The target is a SnoaL-like domain protein from Stappiaceae, and the sequence used may be just one domain of it. The binding site is a largely hydrophobic surface formed by helices and nearby loops.

Target sequence: MSTKYSKNLQTWLDMLEEGKDLSKLSAQIAQDCVFYSPVLHTPQKGQQLTTMYLYGASQVLGVNKSFKYIRILDCEENAVLEFETEIDGIIVNGIDMIHWNEEGLIDDFKVMLRPLKAMTIVQTKMAELLETIKTPAKISG

The starting design is an 85-residue minibinder: NKLKSLFTEKEIKEILKILEEKRKELFKELDEYAKKARRAAGVSENAPSTIAEIFFNYPGEASEKVFILAMRIYIINKIMRELLN

Here is the predicted structure of the unmutated complex.
């Protein structure tokens, strides 16, 4: 039985079903990967920054457990995955545009969102998530 | 906890020490860029502001650096919590 999608894309989709963690994300990302945020002007260069952003974004986009891919265009080295999720009553519609290198590692990951309210609520939630950095990790029980 | 099981207790203590030192360095750098963002916007560099306010009210290169540094600290905090249980 052939799979519905290319091997690289199926690996990405399987991780979504299993739940994202830092090690599984990092293992798919090339050392020279570039990540294009939907809201930041500056691309994020390198495996470490790409992994960190994708992990943080997954927490925000998955907050209500409503995230789903609704249209997938698969072209071996390239894929465009249209998604939808809901945050605070606002429908967030966007795409993950992914390129894989010859080793099957992600070396370009671009996210785009619509509408303007969705970009705003996503960035607001990202900033709220990041505000938690002021509280150090608890060491006492 | 998968991450914790990869290391001995002694190794965990050393890793946590390294992460805390890096975390402190990143906070210092974050504060410096926050001041730059406020100065570029013509406000007091010591004005209180949240990360959201810096990003939305003081757009530019310095505010993007603040956001990126905050992301790095967030991930360090997550790793430290996983090592501490």

The binder's third and fourth helices make most of the contacts, against target residues that include L40, M52, Y53, Y55 and the helical stretch from Q123 to I133. All structures and outcomes here are computational predictions, judged at the interface, and none is measured. Each trial edits the binder and is compared with the best design so far.

Q: What does I68->M do in the fourth helix?

A: It is predicted to be neutral and is not kept. Isoleucine packs against target Q44, and the longer methionine also reaches L40, L49 and Y53. Touching more of the target brings no clear gain here.

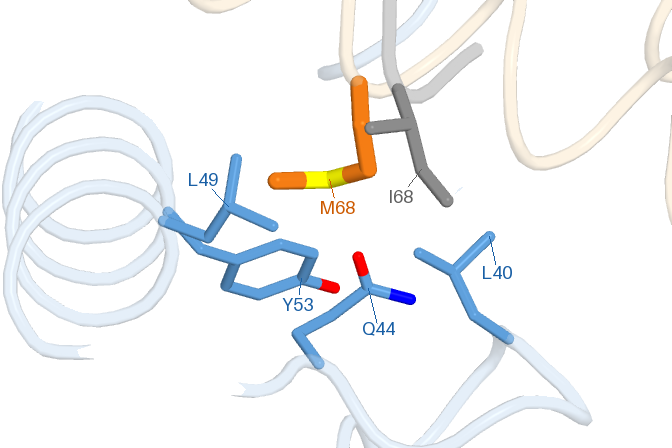
I68->M near target L40, Q44, L49 and Y53, with the old side chain gray, the new one orange and the target's residues blue. The close-ups each come from a single predicted structure, whose polar contacts are dashed; the discussion ignores those that don't recur across predictions.

Q: What happens with F56->A in the third helix?

A: This edit is also predicted to be neutral, so F56 stays. Packing on target Q123 nearly vanishes, while binder A52 and N77 gain hydrogen bonds to target E131 and I133. The ring seems dispensable in this pose, or the new bonds may compensate.

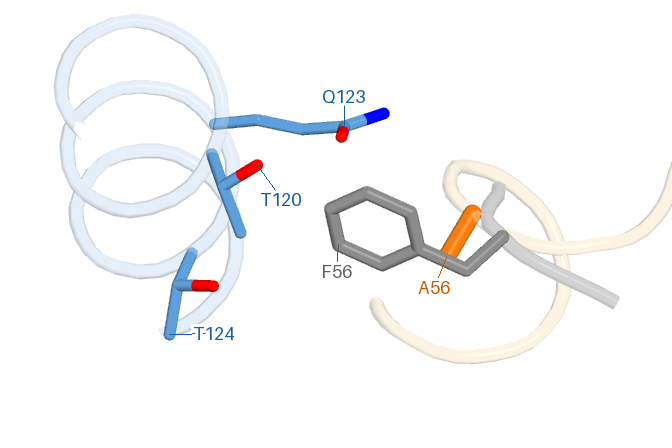
F56->A with target T120, Q123 and T124.

Q: How does L6->K/F27->M/M80->K fare?

A: The combination is predicted to be beneficial and becomes the best design so far. In the second helix, M27 packs on target I133 as phenylalanine did. Neither lysine makes steady contact, and M80 only grazed target A137. The contacts do not explain the gain, and no edit can be singled out.

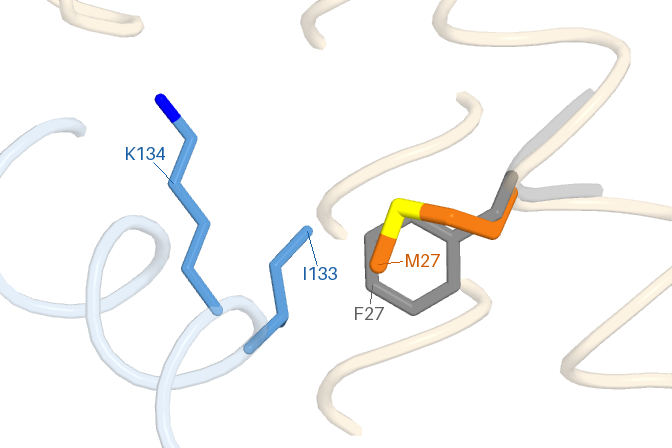
F27->M beside target I133 and K134.

Q: What follows from T50->S/E53->A?

A: The variant is expected to be a weaker binder and is dropped. Loop residue T50 packs on target E131, which serine, a methyl group smaller, only brushes. Binder position 53 has no steady contact either way. Binder M27 and I51 also lose packing on target I133 and A127, suggesting that this edge loosens.

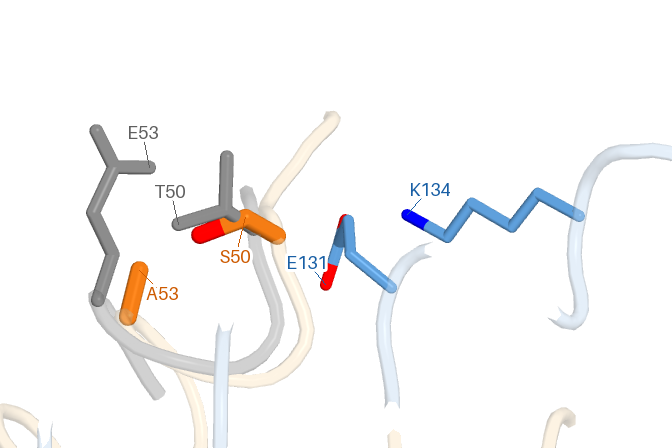
T50->S/E53->A with target E131 and K134.

Q: What is the effect of F55->Q/F67->N/Y74->M?

A: It is predicted to be strongly deleterious, with no reliable pose. Binder F55 had covered target V39, L40 and Q123, F67 a patch including Y53, M126 and L130, and Y74 had lain on L129 and L130. Small polar amides probably suit this greasy surface poorly, though the edits cannot be separated.

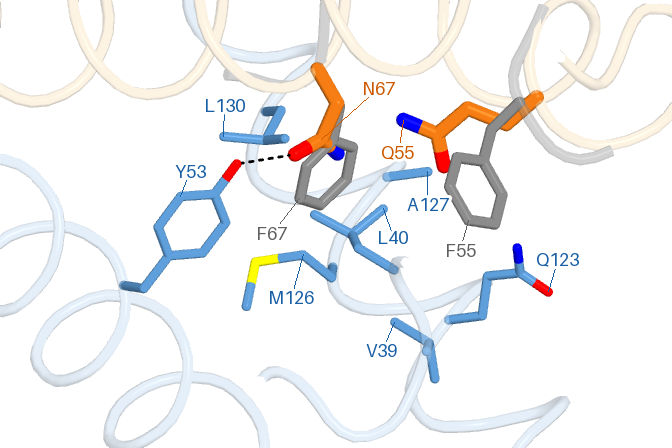
F67->N/F55->Q with target V39, L40, Y53, Q123, M126, A127 and L130.

Q: How does M71->R, in the fourth helix, compare?

A: A much weaker binder is expected, and no dependable pose emerges. Methionine sits among target M52, Y53 and L130. Arginine would likely bury a charge there with nothing to balance it.

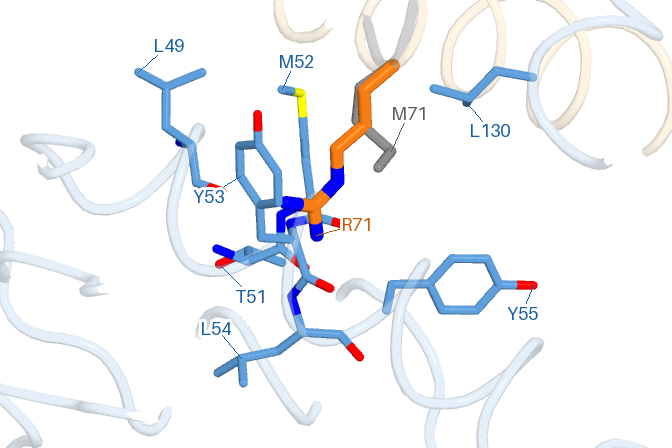
M71->R laid onto the earlier design's pose, near target M52, Y53, Y55 and L130.

Q: What about F67->M/M71->E/N77->Q?

A: This set is predicted to be strongly deleterious, leaving the binder's placement uncertain. It removes the F67 ring from the hydrophobic patch and brings a negative charge toward target M52, Y53 and L130. Either could be costly, whereas N77 only skimmed target I133.

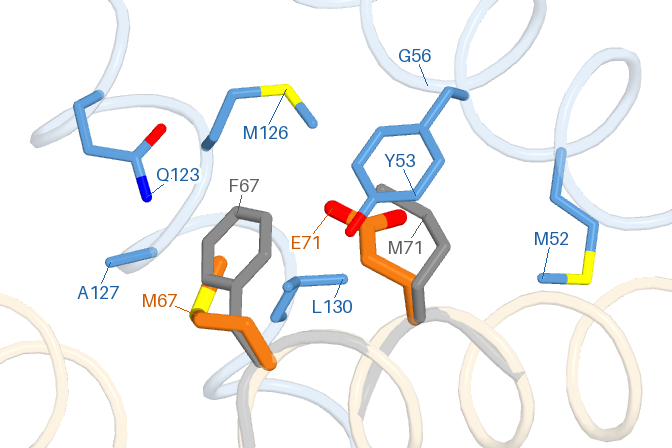
F67->M/M71->E laid onto the earlier design's pose, near target M52, Y53, M126 and L130.

Q: What does F67->Y do on its own?

A: It is predicted to be deleterious, so phenylalanine stays. Tyrosine keeps most of the ring's contacts and hydrogen-bonds to target Q123, but loses A127. Binder T50, K78 and L84 lose packing too. Accommodating the hydroxyl may disturb the fit by more than the new bond repays.

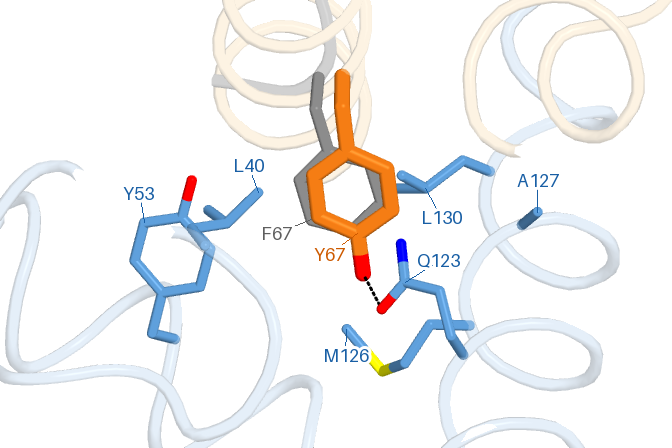
F67->Y among target L40, Y53, Q123, M126, A127 and L130.

Q: What comes of M71->L?

A: The variant is expected to be a much stronger binder and becomes the best design so far. Leucine packs on the same target residues, M52, Y53 and L130, and binder I68 gains contact with target L40. With the partners unchanged, the likely explanation is that the branched, less flexible side chain fits this pose more snugly.

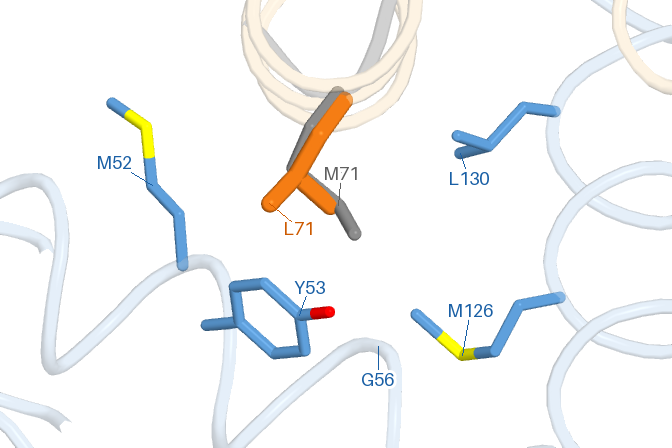
M71->L with target M52, Y53, G56, M126 and L130.

Q: How does D31->K/L71->Y perform?

A: The pair is predicted to be strongly deleterious and yields no trustworthy pose. D31, in the second helix, only grazed target I139 and S140. Tyrosine may be too bulky for leucine's space among target M52, Y53 and L130, although the charge reversal could contribute.

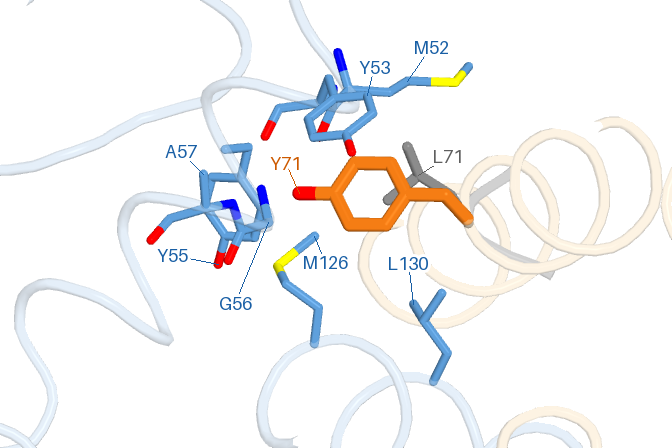
L71->Y laid onto the earlier design's pose, near target M52, Y53, G56 and L130.

Q: What results from F55->Y in the third helix?

A: A much weaker binder is expected, and F55 is retained. The ring still packs on target L40 and Q123, but packing on V39 gives way to a hydrogen bond with its backbone. Burying the hydroxyl may be costly, though so small a contact change does not fully explain the loss.

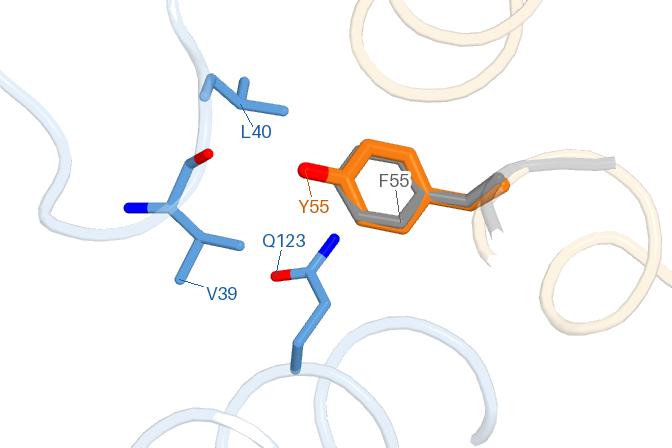
F55->Y with target V39, L40 and Q123.

Q: What does N77->L change?

A: It is predicted to be neutral and is not carried forward. Where asparagine skimmed target I133, leucine packs on I133, P136 and I139. Binder I51 and K78 meanwhile lose packing on target I133 and L22, which may cancel the gain.

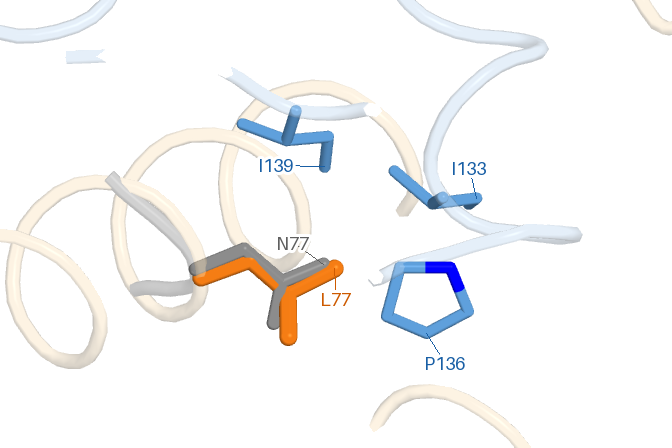
N77->L beside target I133, P136 and I139.

Q: Where does T50->E/I51->M/E64->V lead?

A: The combination is predicted to be strongly deleterious. Binder E50 forms a salt bridge with target K134 but sits near the like-charged E131. M51 keeps the backbone hydrogen bond to E131 yet loses target A127 and L130. V64 trades hydrogen bonds to target H41 and T42 for packing on L49. Any of these could contribute.

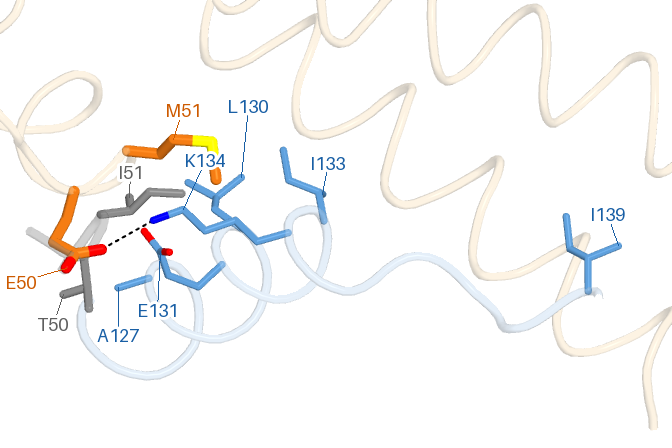
I51->M/T50->E with target A127, L130, E131, I133 and K134.

Q: How does N46->Q/F67->Y/R72->F turn out?

A: It is expected to be a much weaker binder, with no settled pose. Loop residue N46 only brushed target G141, while R72 packed on L49 and M52. F67->Y was already unfavorable alone on an earlier design, and a rigid ring at 72 may add crowding.

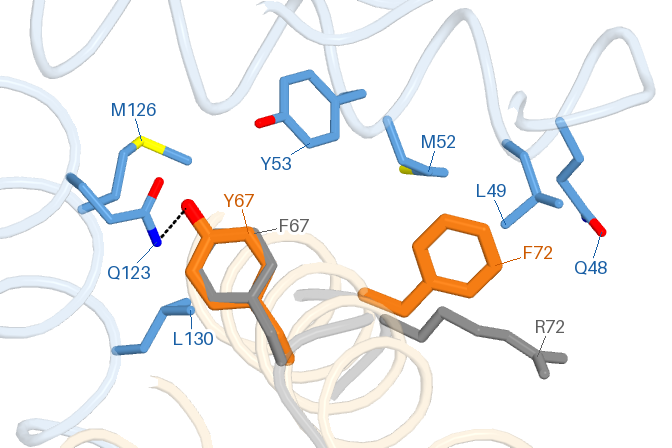
F67->Y/R72->F with target Q48, L49, M52, Y53, Q123, M126 and L130.

Q: What is the result of I75->L in the fourth helix?

A: The edit is predicted to be deleterious, so isoleucine stays. I75 packs on target L22, M52 and Y55, whereas leucine keeps only Y55. The binder shifts, gaining some contacts through its third helix and losing others. The two side chains are the same size, so their branching probably matters.

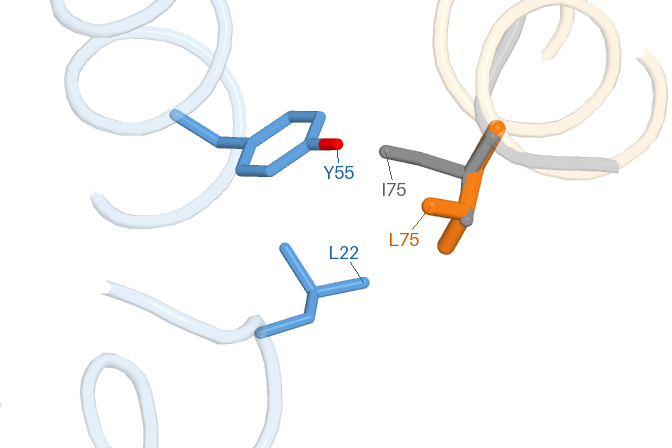
I75->L with target L22 and Y55, the old binder laid onto the new pose.

Q: What happens with F56->H/E64->H?

A: This pair is predicted to be strongly deleterious. Binder H56 loses the packing on target Q123 and T124. H64 hydrogen-bonds to target Q44 but gives up glutamate's bonds to H41 and T42. Binder F67 also loses target Q123, so the losses may compound.

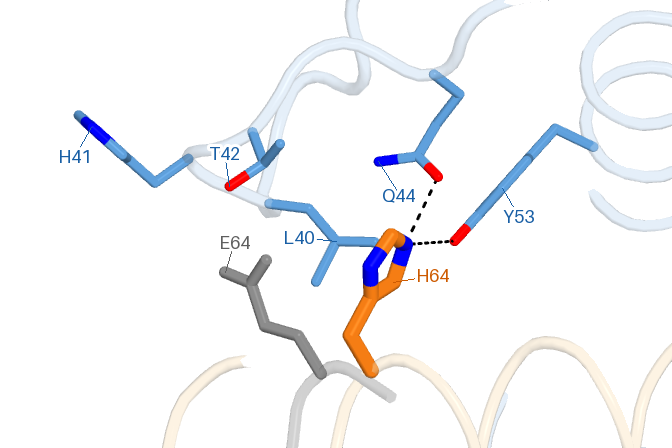
E64->H with target L40, H41, T42, Q44 and Y53.

Q: And what of E64->H/L71->M?

A: This variant is expected to be a stronger binder and becomes the best design so far. The pose shifts. H64 leaves the target's H41 and T42 to pack on L49, and M71 keeps target M52 while exchanging Y53 and L130 for Y55, G56 and L129. Binder F55 gains target Y53, and F56 now spans L40, Q123, M126 and A127.

Both edits echo less successful designs, so their value appears to depend on context. Flexible methionine may suit the new pose, but neither edit can take the credit alone.

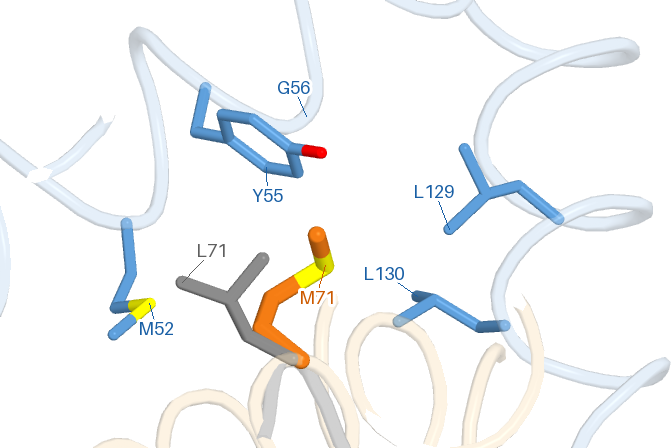
L71->M with target M52, Y55, G56, L129 and L130, the old binder laid onto the new pose.

Q: What does F55->M/F56->L/F67->V do?

A: It is predicted to be strongly deleterious and is discarded. The pose moves, with binder M55 leaving target L40, Y53 and L130 for M126 and A127. L56 holds only target Q123 and A127. V67 loses target L49 and M52 and hardly reaches Y53 and L130. Hydrophobicity alone seems insufficient without the rings' size and shape.

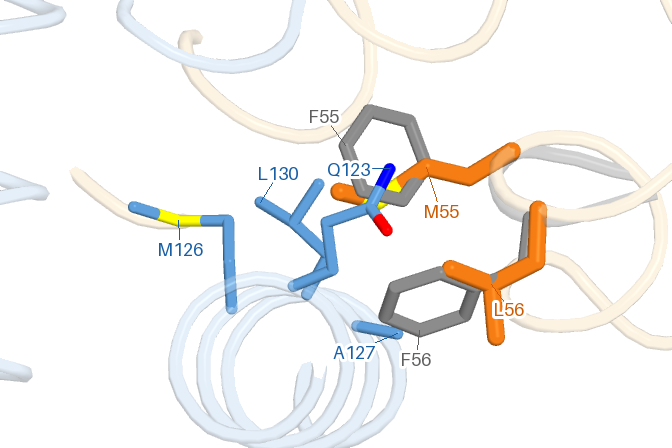
F56->L/F55->M with target Q123, M126, A127 and L130, the old binder laid onto the new pose.

The best design overall carries L6->K/F27->M/E64->H/M80->K, with position 71 back at methionine. It has a confidently modelled interface and is expected to be a much stronger binder than the starting design.

Final sequence: NKLKSKFTEKEIKEILKILEEKRKELMKELDEYAKKARRAAGVSENAPSTIAEIFFNYPGEASHKVFILAMRIYIINKIKRELLN

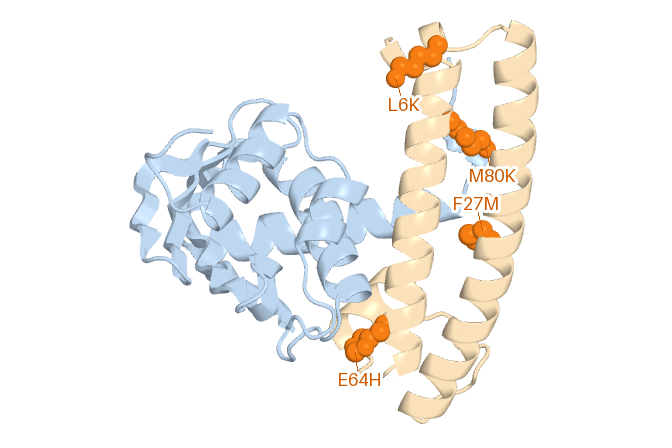
The whole final complex, with the target pale blue, the binder pale orange and side chains that differ from the start as orange spheres.

For this target, the predictions favor a well-fitted hydrophobic core. Phenylalanines at binder positions 55 and 67 cover target L40, L49, M52, Y53 and L130, and F56 joins them in the final pose, although it seemed dispensable at first. Position 71, against target M52, favors a medium-sized nonpolar side chain: leucine in the earlier pose, or methionine alongside H64 in the shifted one. Position 75 favors isoleucine against target M52 and Y55. Around this core, binder Y74 packs on target L129 and hydrogen-bonds to Q59, while the backbone of binder I51 and A52 bonds to target E131.

The predictions disfavor tyrosine at 55 or 67, even with its extra hydrogen bond, as well as charge or a bulky ring at 71 and shrinking the core phenylalanines together. Extra hydrophobic contacts at 68 or 77 offer no clear predicted advantage.